Q: The target is a Pseudomonas MCP four helix bundle domain-containing protein: MQNNWMQRVRILALANASLDRFRLGEMAHILSASDADMQTYEDKSAGRLKSVKEQLAQYAALLRTPEEKSRLDVFNQSLEGYAKNHTEMLKRSRSGDKAGARDFLNSIRESYEQMTKNFDQLIDLANKGAELAGQTSVAAYQ

The starting minibinder is: MSPRERAARRRARRPLERDRREAVNSADRALDALERATRGSGPRSRRVNRRLRRGLLRFIARLI

Predicted starting complex, target first:
Amino acid sequence: MQNNWMQRVRILALANASLDRFRLGEMAHILSASDADMQTYEDKSAGRLKSVKEQLAQYAALLRTPEEKSRLDVFNQSLEGYAKNHTEMLKRSRSGDKAGARDFLNSIRESYEQMTKNFDQLIDLANKGAELAGQTSVAAYQ
Amino acid sequence: MSPRERAARRRARRPLERDRREAVNSADRALDALERATRGSGPRSRRVNRRLRRGLLRFIARLI
């Protein structure tokens, strides 16, 4: 059994930060009036989504438990659905229907937060593994 | 609504819209700083950090 809990925690923490900045970028897109500003936030959001997917692929290569695998599968399904919702938000925002884009983004808030709740549970599982490994190491020195 | 009233509304919205953009930009920097601040920290500190990020996102969503 390889001791890679700290590596998993770092990967998940970076993915979590990228995902939250992705959601923030959607809000920034809605606030943008010019094509240039909207394109900027589309590019930033695409990069953040790419980072989340890459980091979760790295995490998947390290995971060892059925619970981790199950939660990751649920998260990936949720992320796929959110990416489709992102396309709809962009359509409304680019068409100039900013009120409709805001209403849509707010209407999917609970699904976003449920997705991040599943993600938080994954991070908590990795944290418990890292804590257990650290306790074992401390005990060995005493 | 007359053209004059529409123009007045647009002028009134410019400062408010700039303030909202600044809030979003500040929240983005705060999210980055929060991730950096918890590197090497324990699980309790990371949980508090996650709650702070969620609160920030909810707050900004209400501003826009």

Where do they meet?

A: The binder's two helices cover a hydrophobic strip formed by target L24, M27 and L31, with charged target residues such as D20, R21, R48 and D120 nearby. All structures and outcomes here are computed rather than measured, so real binding may differ.

Q: The first round is R50M+I64H. Binder R50 forms salt bridges with target D120 and D124, and the terminal I64 rests on target M27, L31 and R102. Does predicted binding rise?

A: No, it falls sharply, and the starting design remains the current lead. No reliable pose emerges, so neither change can be singled out.

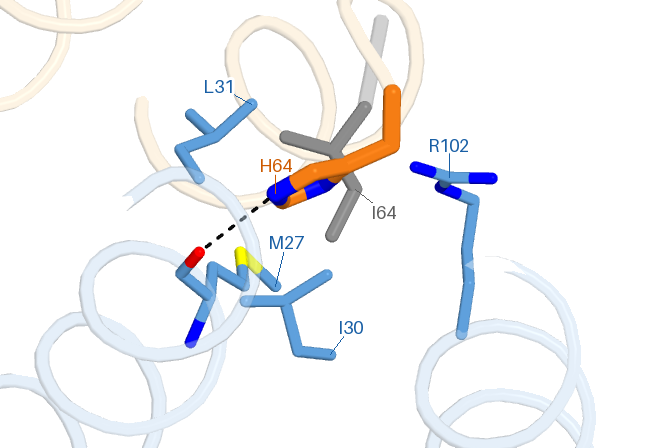
I64H beside target M27, I30, L31 and R102, with the old side chain gray, the new one orange and target residues blue. Only one of the repeated predictions is pictured each time, with dashes for its possible hydrogen bonds; the discussion ignores those that don't recur across predictions.

Q: How does G42S look? This loop glycine has no lasting contact with the target.

A: Promising: predicted binding improves, and this becomes the current lead. Serine makes no lasting contact either, but binder N25 gains a hydrogen bond to target Y41, and binder D28 trades target R21 for K44. A less flexible loop may reposition helix 1.

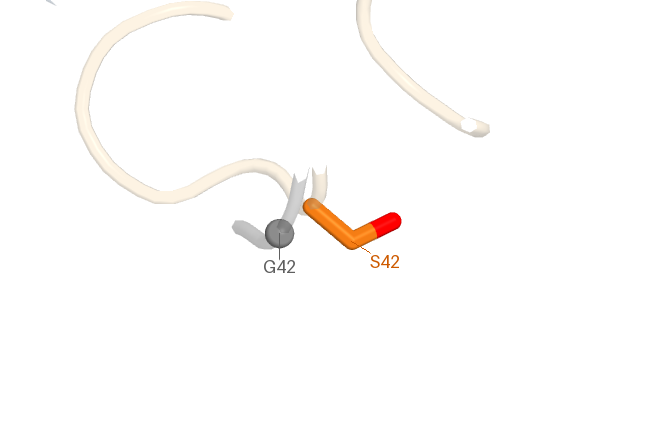
G42S, with the old binder laid onto the new pose and no target residue close enough to draw.

Q: Suppose helix 1 receives D28E+L31F. Binder D28 pairs with target K44 and R48, and binder L31 lies against target R21 and L24.

A: Probably little change, so the current lead stays. The glutamate pairs with target R21 and R48, and the phenylalanine also reaches target D20. Their effects could be small or could cancel.

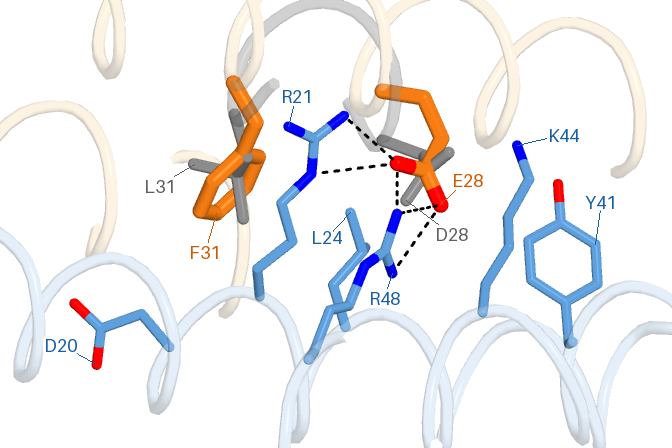
D28E+L31F among target D20, R21, L24, Y41, K44 and R48.

Q: How would R54Y affect engagement? This helix 2 arginine touches target T116 and pairs with D120.

A: It is predicted to weaken it. Tyrosine hydrogen-bonds to target T116 and the E113 backbone, which apparently does not repay the lost salt bridge.

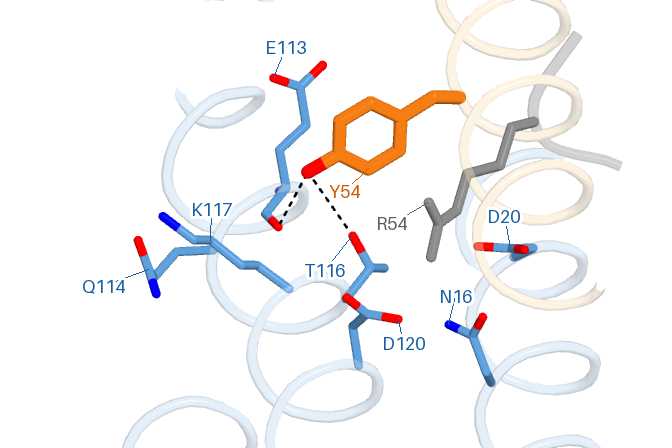
R54Y near target E113, T116 and D120.

Q: Does binding rise with R50H+L57F? Binder R50 pairs with target D120, and binder L57 nestles among target D20, R23, L24 and Y112.

A: No, predicted binding drops steeply, with no dependable pose. The ring may crowd the leucine's niche, but its effect is not isolated.

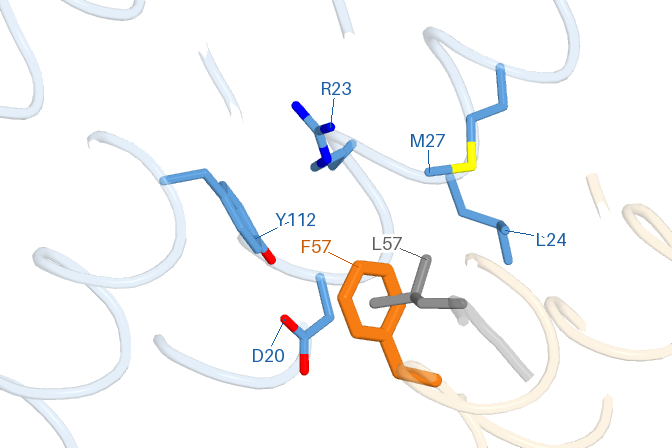
L57F among target D20, R23, L24, M27 and Y112.

Q: How does R21L+R53K look? Binder R21 touches target L31, while binder R53 touches target A17 and pairs with D20.

A: Poor; modelled binding deteriorates greatly. Leucine still meets target L31, and lysine keeps target D20 but loses A17. Helix 1 also loses its bonds to target Y41 and K44, which may contribute.

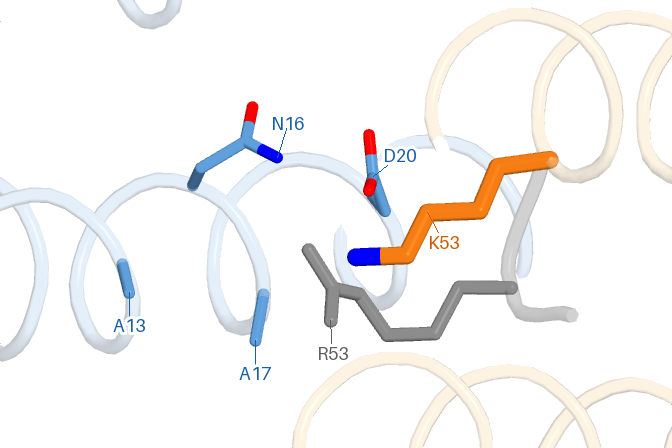
R53K beside target A13, N16, A17 and D20.

Q: Suppose D28S+I64E goes in, replacing the aspartate at target K44 and R48 and the isoleucine at target M27, L31 and R102.

A: Binding would probably weaken greatly. The binder adopts another pose, with the serine at target M27 and R109 and the glutamate at target K44 and R48. Losing both charged and hydrophobic anchors plausibly undoes the original arrangement.

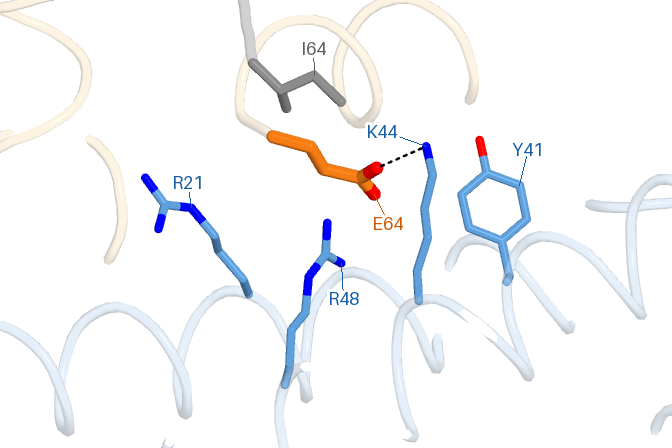
I64E near target R21, Y41, K44 and R48, with the old binder laid onto the new pose.

Q: What does R39Q+R53E do to engagement? Binder R39 leans on target L14, and binder R53 pairs with target D20.

A: It weakens severely in the prediction. Glutamine has no steady partner, and glutamate sits close to target D20, where like charges probably repel.

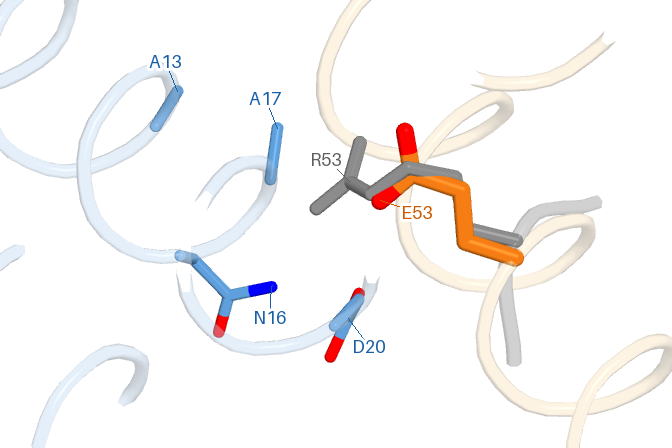
R53E beside target A13, N16, A17 and D20.

Q: Does binding rise after N25D+R54K? Binder N25 hydrogen-bonds to target Y41, and binder R54 meets target T116 and D120.

A: No, it is expected to fall. Aspartate keeps the hydrogen bond, while lysine switches to target D20. That switch could be the cost, as could the new negative charge.

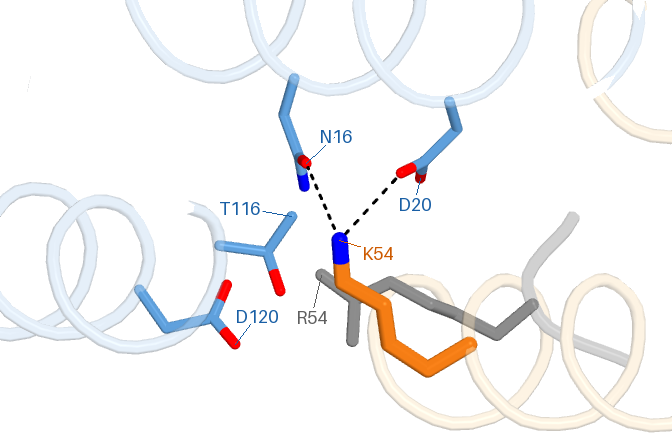
R54K among target N16, D20, T116 and D120.

Q: How does L31F look alone, replacing the leucine against target R21 and L24?

A: Very poor for predicted binding. The ring adds contact with target D20, but binder V24 leaves target L31, suggesting that the bulk displaces helix 1. D28E apparently compensates in the earlier pair.

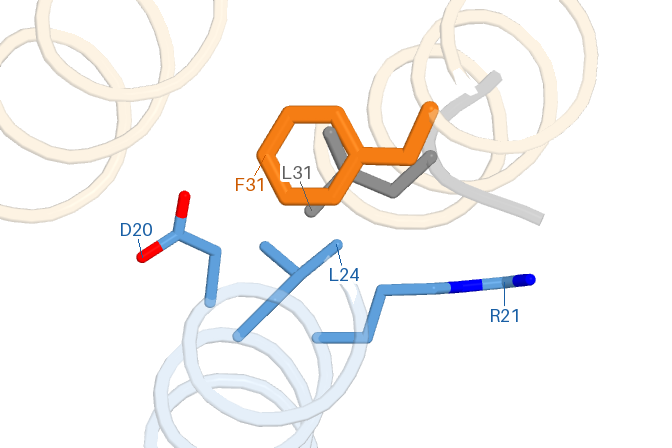
L31F against target D20, R21 and L24.

Q: Suppose E35D+R53N is introduced. Binder E35 bonds to target S18 and R21, and binder R53 pairs with target D20.

A: Binding probably changes little, and the current lead stays. The shorter aspartate only grazes target R21, while asparagine hydrogen-bonds to that arginine and touches target D20, perhaps offsetting the lost salt bridges.

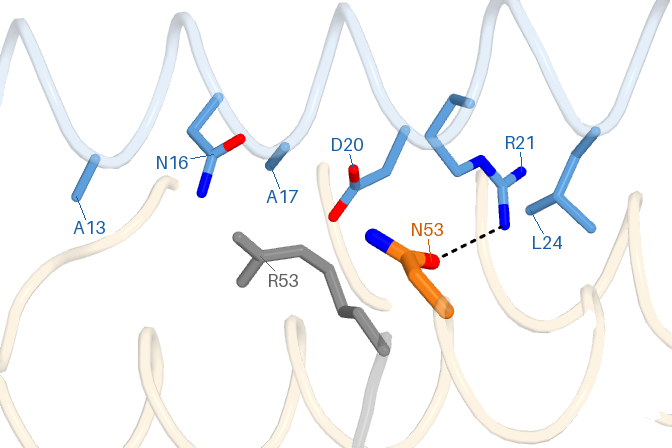
R53N near target A17, D20, R21 and L24.

Q: How would R20F alter engagement? This helix 1 arginine only brushes target L31.

A: Predicted engagement is much weaker. The ring settles on target L31, but binder V24 loses that contact and binder D28 loses target K44. The new packing may come at their expense.

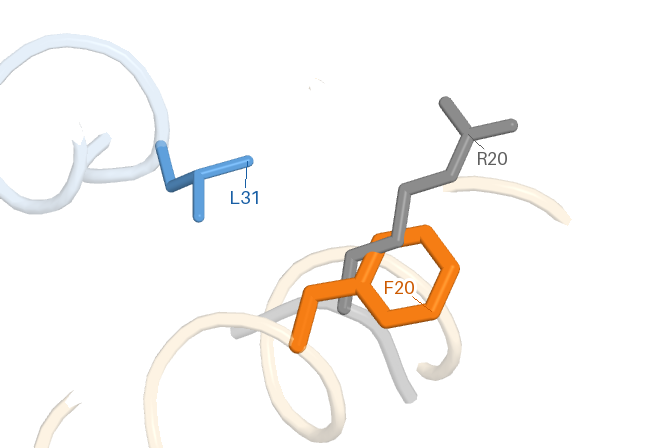
R20F beside target L31.

Q: Does binding rise with D32E+A61E? Binder D32 pairs with target R21, and binder A61 touches target M27.

A: Yes, predicted binding rises, and both join G42S in the current lead. Binder E32 lies against target R21 without a salt bridge. Binder E61 keeps target M27 and pairs with R23 and R109, a basic patch that likely suits an acid. This round cannot divide the credit.

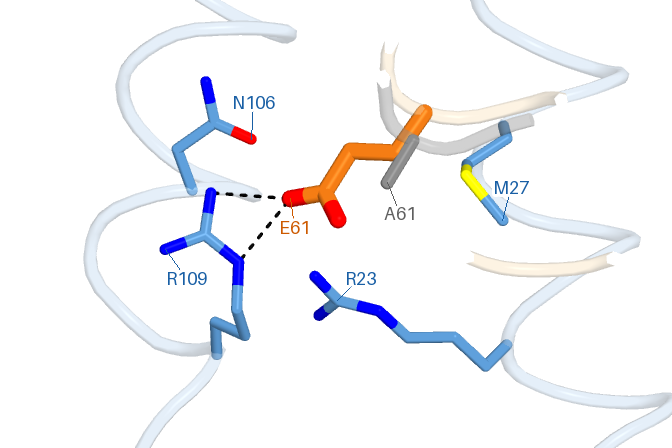
A61E among target R23, M27, N106 and R109.

Q: How does R58H look? This helix 2 arginine pairs with target E113.

A: Unremarkable, with computed binding about the same, so it is not kept. Histidine finds no stable partner, suggesting the salt bridge is dispensable.

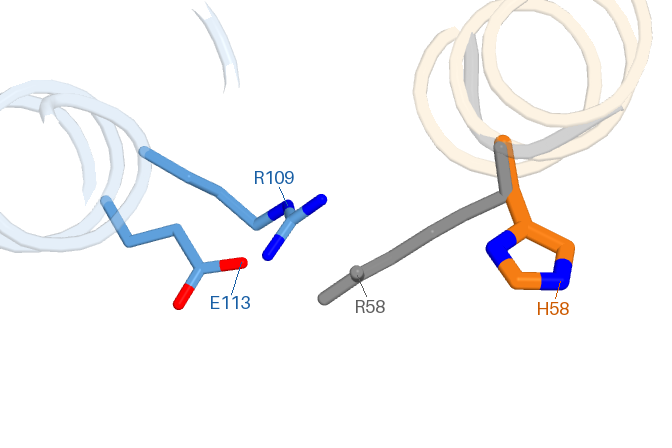
R58H near target R109 and E113.

Q: Suppose E32Q neutralizes the glutamate lying against target R21.

A: Binding would probably weaken. Glutamine keeps the contact, but helix 1 loses bonds to target S18, Y41 and K44. The charge may help align that helix.

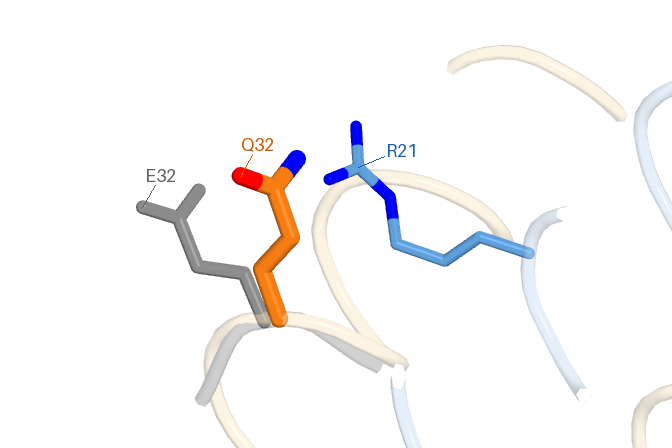
E32Q beside target R21, with the old binder laid onto the new pose.

Q: How would R50M alone affect engagement, given that arginine's salt bridge to target D120?

A: Modelled engagement stays about level, and the change is not kept. Methionine skims target N16 and D120, while binder R54 takes over the bridge. This points toward I64H as the first round's problem, although the background differs.

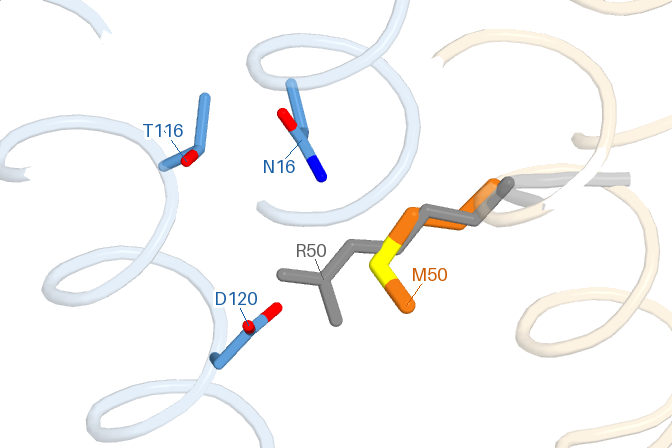
R50M near target N16, T116 and D120.

Q: Does binding rise with E32D, returning the glutamate at target R21 to aspartate?

A: No, predicted binding falls. Aspartate regains the salt bridge, yet helix 1 loses bonds to target S18 and K44. With binder E61 present, glutamate's extra length seems to matter.

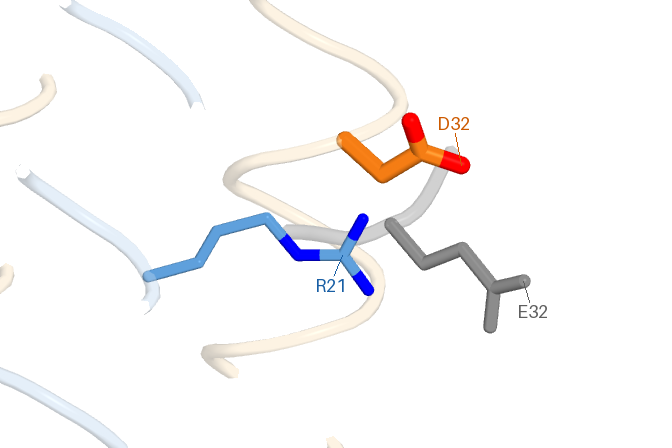
E32D beside target R21.

Q: Which design is best overall?

A: The predictions favor G42S+D32E+A61E: MSPRERAARRRARRPLERDRREAVNSADRALEALERATRGSSPRSRRVNRRLRRGLLRFIERLI

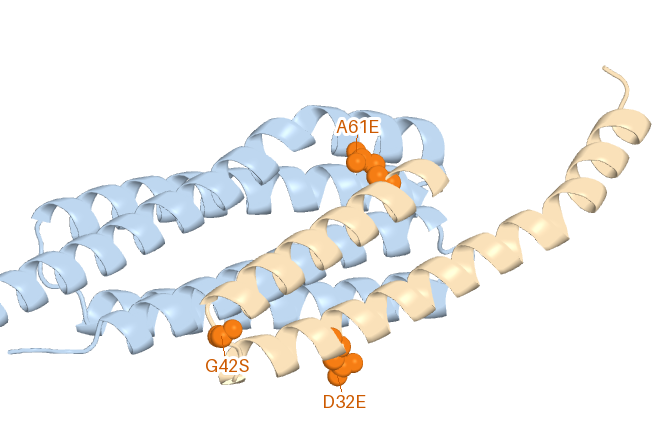
The final complex, with the target pale blue, the binder pale orange and side chains that differ from the start as orange spheres.

Q: What does this target want from a binder?

A: The predictions favor aliphatic side chains at binder V24, L31, L57, I60 and I64, covering the strip around target L24 and M27. Opposite charges surround them: binder D28 at target K44 and R48, binder E35 at target R21, binder R53 at target D20, and binder E61 at target R23 and R109. They also favor serine at binder position 42 and glutamate over glutamine or aspartate at 32, while binder R50 and R58 each tolerate a replacement.

They disfavor lone aromatic substitutions at binder positions 20, 31 and 54. Less certainly, since these come from paired changes, they also disfavor a polar residue at 64, a ring at 57 and an acid facing target D20.